Client: How can a binder grip a site made largely of nonpolar side chains on β-strands, where it must both cover greasy surface and satisfy backbone hydrogen bonds? The target is a putative restriction endonuclease from Streptomyces, possibly one domain of it, and the binder is a nanobody.

Target: MLLVVEIVSKSNPKNDLVTKLDDYPRMGVPLYVVVDPRNGSIAVHSEPKDGPDGLRYRCSVPYGFGDVVPAGRWTFDTSALVRYR

Starting binder: EVQLVESGGGLVRAGGSLRLSCAASLRGVPIDSLAFGWFRQDPGKEREFVAAIIWSVGLKSYPDSVKGRFTISKDNARNAVYLQMNNLKPEDTAVYYCAVAELNGYFFGEFEYWGQGTQVTVSS

Predicted starting complex, target first:
Amino acid sequence: MLLVVEIVSKSNPKNDLVTKLDDYPRMGVPLYVVVDPRNGSIAVHSEPKDGPDGLRYRCSVPYGFGDVVPAGRWTFDTSALVRYR
Amino acid sequence: EVQLVESGGGLVRAGGSLRLSCAASLRGVPIDSLAFGWFRQDPGKEREFVAAIIWSVGLKSYPDSVKGRFTISKDNARNAVYLQMNNLKPEDTAVYYCAVAELNGYFFGEFEYWGQGTQVTVSS
């Protein structure tokens, strides 16, 4: 089972996030975790399923820095994360 | 160039603790571009993910099987990561490997550099 974790960069905020939200479900990536230090947010995208708008993640759960973040059979400790200045 | 040396394995009774160390020798590779992982393997089985840390931001990850018992940490001064293993069980018996990934697209399980492993044996 494949999991992708991405840390959003300060200097190249992301056109790629939209593309990856489209591409990763089609590639069979069951979990996609986006960590964004620009605003202290985490998003867990899961349940890639076919539907009227194609194969897309059907579940997206938001978290904040400092949360314990479950993603499938993994657990992320985010207590050391800090936002960009 | 990345070279990894694990240490700290051994024989311990169930319920006991061990601390594994992984020292990295880095040449031409900035440590802030790396993720460190611990994996374990029994003979004849697939390698199992145990813990990871993204060096630059300190993000840590664990599977449910070790959550609350194992803790990964880093030491900036020594370019080292540690795995603190508490409340050990016989099923934790395995060879433990330190591994490193260069982060271009942050994939767990795409670790490129591996140590030779250290044996952990938990007796009942």

Consultant: All structures and binding outcomes here are predictions from modelled complexes, not measurements. Numbering is sequential along each chain, not an antibody scheme.

At the start, binder Lys60, Tyr62 and Asp64 form backbone hydrogen bonds with target Asp77, Thr75 and Arg73. In the binder's CDR2 loop, Ile54, Val57 and Leu59 together cover target Ile7, Phe76, Thr78 and Leu81. In CDR3, Tyr106, Phe107 and Phe108 lie along the target's N-terminal stretch. Each candidate is compared with the best design so far, the reference.

Client: Is complex formation favoured or disfavoured by L103F with F107L?

Consultant: Strongly favoured, in the prediction, and this becomes the reference. In CDR3, Leu103 has no steady contact, whereas Phe103 reaches target Ile7. Binder Phe107 rests against target Leu2 and Val4, while Leu107 instead makes a backbone hydrogen bond with target Val5. The loop may sit better along the strand, but either replacement could be responsible.

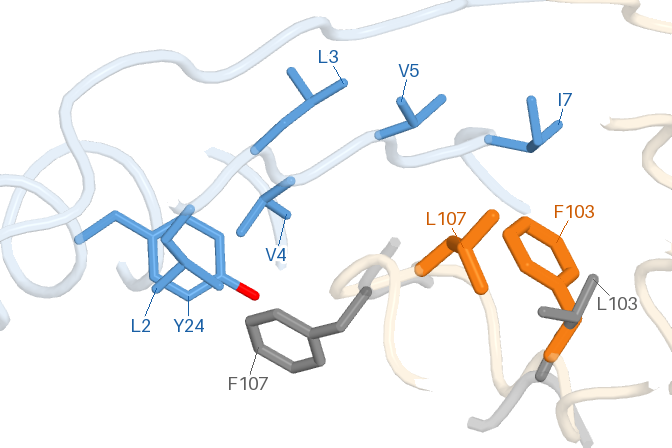
L103F and F107L, with old side chains gray, new ones orange, and target residues including Leu2, Val4, Val5 and Ile7 blue. The close-ups each come from a single predicted structure, whose polar contacts are dashed; only those that persist from model to model count as bonds in the text.

Client: Would you expect V57I with F111Y to help the binder engage?

Consultant: Yes, it should help, and both are carried forward. Binder Ile57 keeps valine's partners, target Ile7 and Leu81, and its extra carbon may fill that nonpolar space better. CDR3 position 111 has no steady contact either way. Elsewhere, binder Lys60 now packs against target Asp77, while target Val5 gains packing from binder Phe103 and a backbone hydrogen bond with binder Gly105. The credit belongs to the pair.

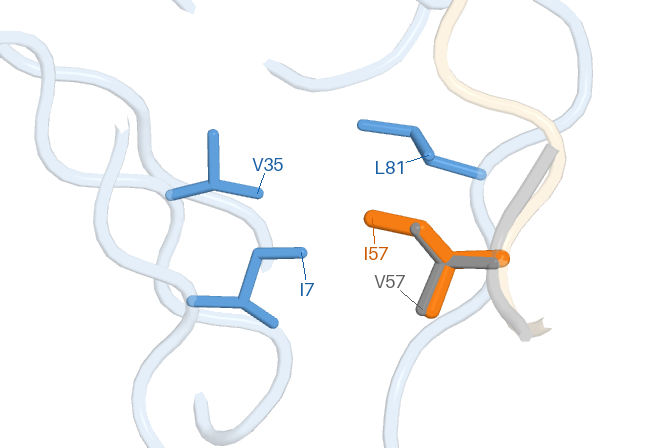
V57I beside target Ile7, Val35 and Leu81.

Client: Characterise the effect of L59S with F108M.

Consultant: Very unfavourable: predicted binding suffers greatly. In the reference, binder Leu59 sits against target Phe76, Thr78 and Leu81, and binder Phe108 against target Leu3 and Trp74. The candidate cannot be placed reliably, so its contacts are unknown. Losing nonpolar bulk at two patches is a plausible cause.

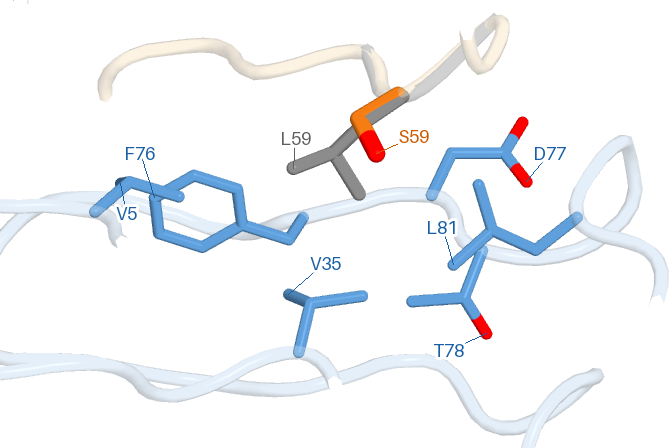
L59S laid onto the reference pose, near target Phe76, Thr78 and Leu81.

Client: Does E112D favour or disfavour the complex?

Consultant: Neither; predicted formation is about the same, and the reference stays. This CDR3 residue keeps its charge and has no lasting target contact at either length.

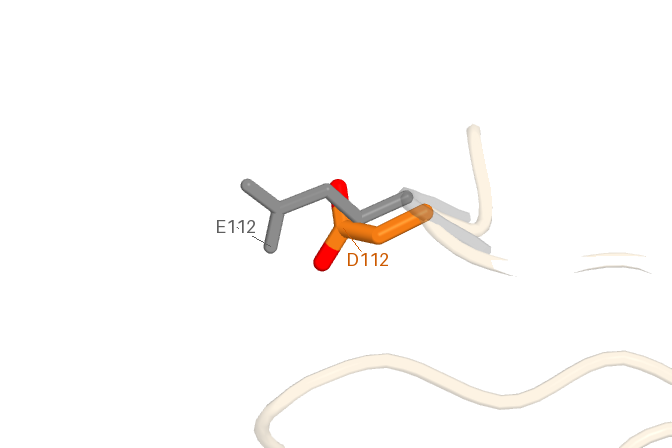
E112D, with no target residue close enough to draw.

Client: Should L59F help engagement?

Consultant: No, it is expected to hinder it severely. Binder Leu59 nestles among target Phe76, Thr78 and Leu81, but with phenylalanine no dependable arrangement emerges. Being hydrophobic is apparently not enough here; the ring may be too large or the wrong shape.

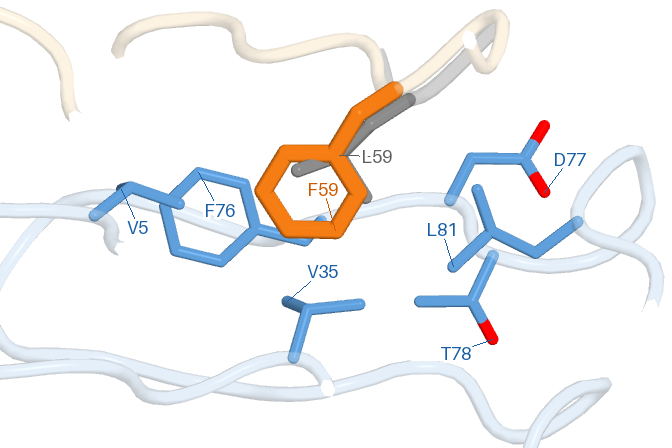
L59F beside target Phe76, Thr78 and Leu81.

Client: What is the effect of F103T on binding?

Consultant: Very unfavourable, by prediction. Binder Phe103 covers target Val5 and Ile7, while the smaller, more polar threonine holds neither. Farther off, binder Lys60 loses its packing with target Asp77, and binder Asp64 loses both its hydrogen bond and its packing with target Arg73. This single replacement suggests that the ring helps seat the wider interface.

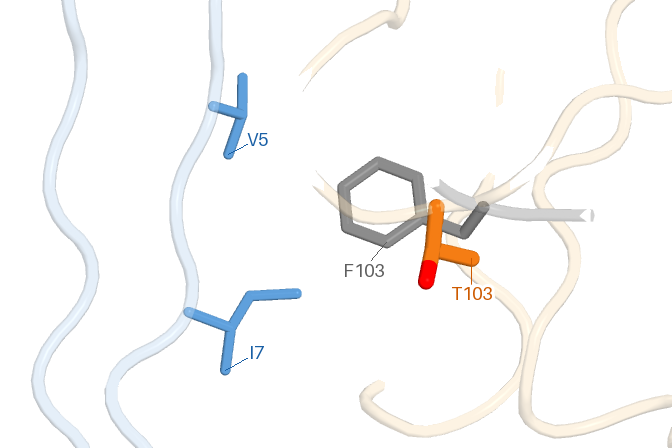
F103T beside target Val5 and Ile7.

Client: Is the complex favoured by K60T with Y106F?

Consultant: It is heavily disfavoured in the model. Binder Thr60 keeps the backbone hydrogen bond to target Asp77 but loses lysine's packing there, along with a positive charge that could suit the aspartate. Binder Tyr106 leans on target Met1 and Val4, whereas Phe106 only grazes target Leu3 and Val4. Either loss could matter.

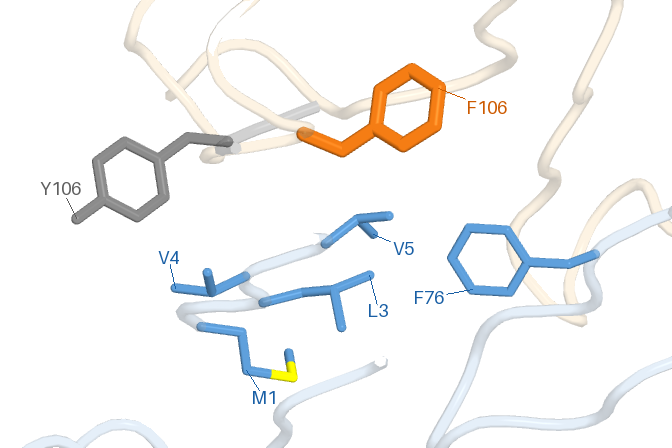
Y106F near target Met1, Leu3 and Val4.

Client: Would you expect G58Y with L107Y to help?

Consultant: No, I would expect much poorer engagement. Binder Gly58, in CDR2, lies just within reach of target Asp77, Ala80 and Leu81, and binder Leu107 meets target Phe76 in the current reference. The candidate has no trustworthy docked position. Both replacements add bulk, so crowding is possible at either site.

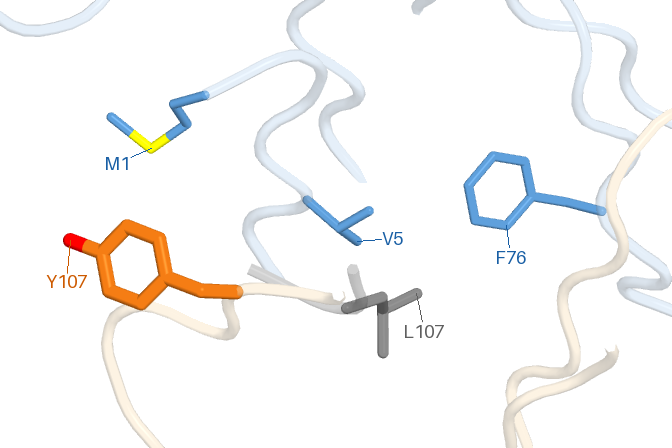
L107Y laid onto the reference pose, near target Met1, Val5 and Phe76.

Client: How would you characterise G58L with K60N?

Consultant: Unfavourable: modelled binding suffers badly. The light touch of binder Gly58 and the hold of binder Lys60 on target Asp77 give way to an uncertain placement. Glycine may allow a close approach or a backbone turn that leucine cannot, though the lysine is lost too.

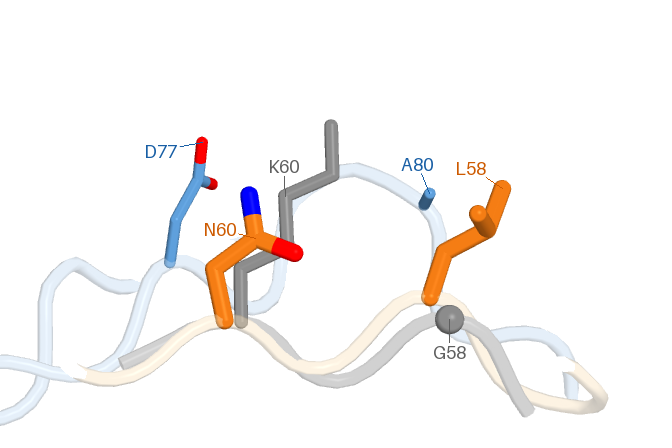
G58L and K60N beside target Asp77 and Ala80.

Client: Do Y106F and F108S favour or disfavour complex formation?

Consultant: They are predicted to disfavour it strongly. Binder position 106 keeps target Val4 but loses target Met1. Binder Ser108 merely brushes target Leu3, where phenylalanine covers both Leu3 and Trp74, and binder Phe103 slips off target Val5. A small polar side chain probably covers that greasy patch poorly, but its share is not isolated.

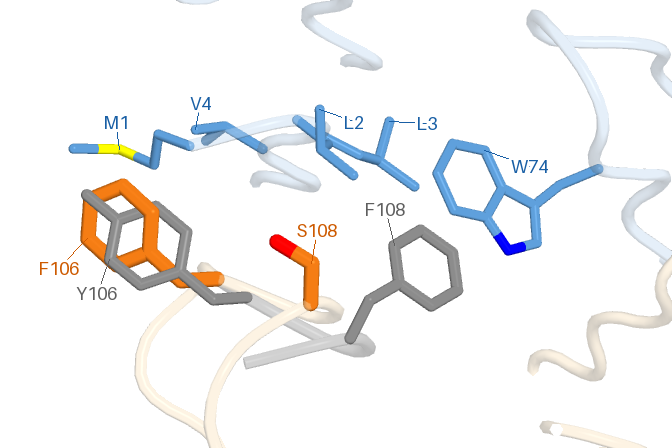
Y106F and F108S near target Met1, Leu3, Val4 and Trp74.

Client: Should I54N with F103P help the binder engage?

Consultant: No, the prediction is a large setback. Binder Ile54 presses on target Ile7, which Asn54 hardly reaches. Binder Pro103 retains only a faint touch on target Val5 and none on Ile7. Both replacements thus uncover the same nonpolar target residue, and proline may also distort CDR3.

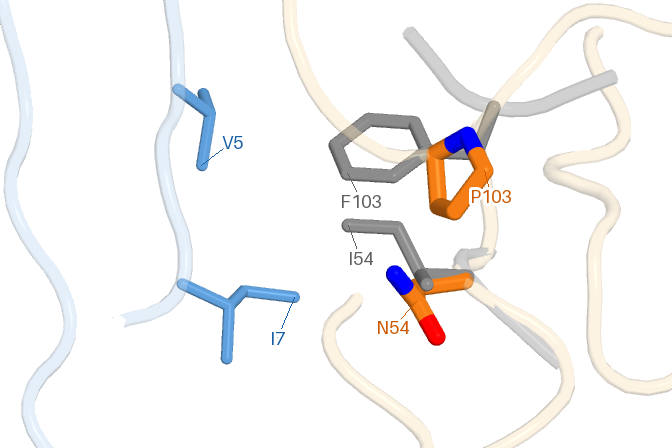
I54N and F103P beside target Val5 and Ile7.

Client: Characterise F103N with F108V.

Consultant: Very unfavourable: computed binding drops sharply. Binder Asn103 loses the ring's contacts with target Val5 and Ile7, while binder Val108 keeps target Leu3 but misses Trp74. This agrees with F103T, although both replacements may contribute.

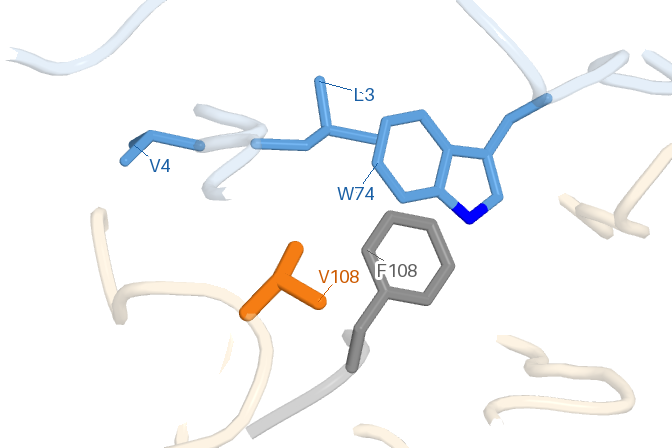
F108V beside target Leu3, Val4 and Trp74.

Client: Is formation favoured or disfavoured by F108L alone?

Consultant: Disfavoured in the model, though less severely than with the previous candidate. Binder Leu108 keeps target Trp74 but lets go of Leu3. Valine and leucine each hold only one of these target residues, which suggests that the broader ring is what spans both.

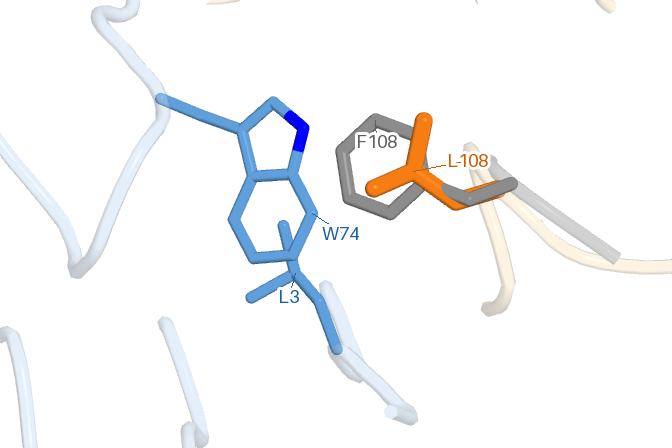
F108L beside target Leu3 and Trp74.

Client: Would you expect A35V to help?

Consultant: Yes, it is expected to help, and this candidate becomes the reference. Neither alanine nor valine at this CDR1 position has a steady target contact, so the contacts do not explain the gain.

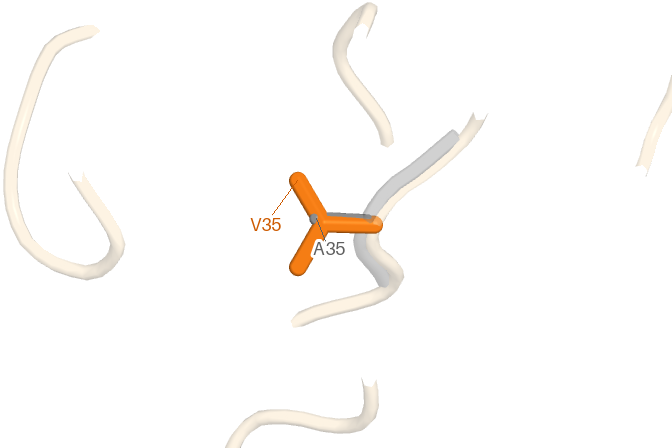
A35V, with no target residue near enough to draw.

Client: What effect does F103L with Y106L have?

Consultant: A very unfavourable one on predicted binding. Binder Leu103 only skims target Ile7, where phenylalanine covers Val5 and Ile7. Binder Leu106 trades tyrosine's packing on target Met1 for glancing contacts with target Leu2, Leu3 and Val4. Binder Phe108 gains target Phe76, but binder Asp64 stops packing against target Arg73. The leucines seem unable to stand in for both rings at once.

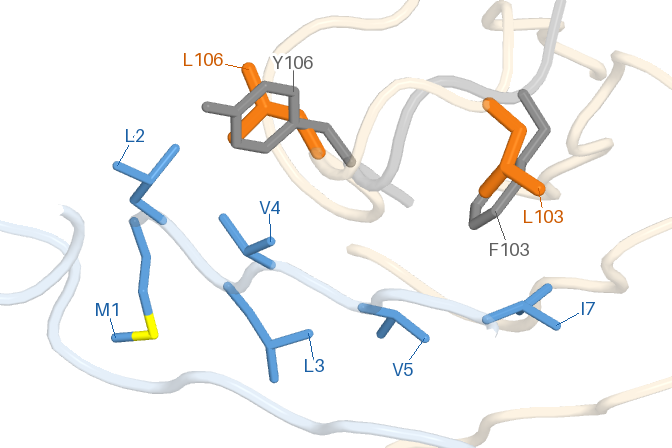
F103L and Y106L near target Met1, Leu2, Leu3, Val4, Val5 and Ile7.

Client: Is the complex favoured or disfavoured by G58I with L59V?

Consultant: Strongly disfavoured, the model says. Binder Gly58 and Leu59 face the target's stretch from Phe76 to Leu81, and with these replacements no convincing bound arrangement appears. Two β-branched side chains may fit poorly there, consistent with the other setbacks involving these positions.

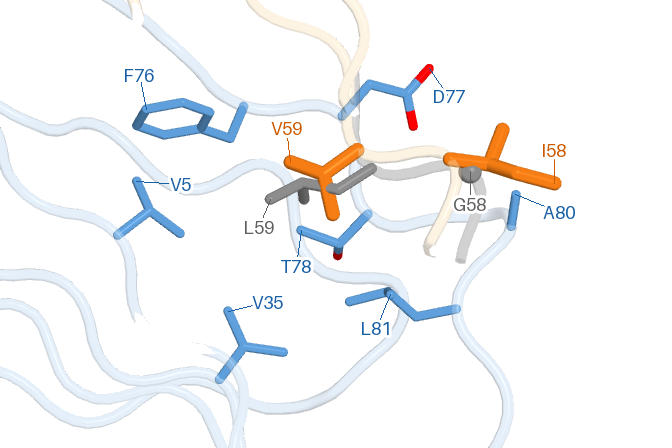
G58I and L59V near target Phe76, Asp77, Thr78, Ala80 and Leu81.

Client: Would E110R with E112D help engagement?

Consultant: No, predicted engagement seems unaffected, so the reference stands. Neither CDR3 position contacts the target steadily before or after, which may be why even a charge reversal makes little difference.

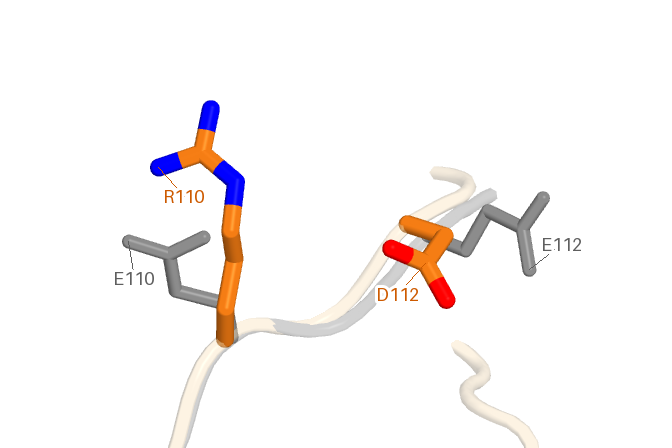
E110R and E112D, with no target residue within drawing range.

Client: Which design is best overall?

Consultant: The one carrying A35V, V57I, L103F, F107L and F111Y. It is predicted to bind far better than the start, with a confidently modelled interface.

Final binder: EVQLVESGGGLVRAGGSLRLSCAASLRGVPIDSLVFGWFRQDPGKEREFVAAIIWSIGLKSYPDSVKGRFTISKDNARNAVYLQMNNLKPEDTAVYYCAVAEFNGYLFGEYEYWGQGTQVTVSS

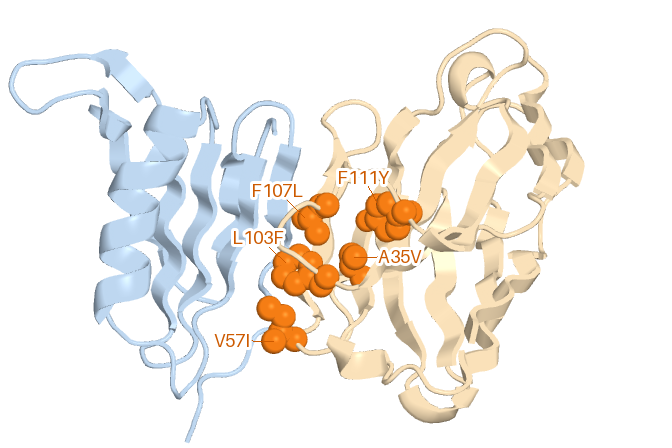
The whole final complex, with the target pale blue, the binder pale orange and side chains that differ from the start as orange spheres.

Client: What does this target want from a binder?

Consultant: The predictions favour backbone pairing surrounded by well-fitted nonpolar side chains. Binder Lys60, Tyr62 and Asp64 pair with target Asp77, Thr75 and Arg73, and binder Gly105 with target Val5.

Single replacements give the clearest support for three binder contacts: phenylalanine at 103 over target Val5 and Ile7, phenylalanine at 108 across target Leu3 and Trp74, and leucine at 59 against target Phe76, Thr78 and Leu81. Valine at binder position 35 also helps, apparently indirectly. Evidence from pairs supports, less firmly, keeping binder Ile54 and Ile57 around target Ile7, binder Tyr106 on target Met1 and binder Leu107 on target Phe76, along with the binder's Gly58 and Lys60.

The predictions argue against smaller or polar residues at binder positions 103 and 108, added bulk at 58, and a ring at 59. The replacements tried at 110 and 112 offer no predicted gain.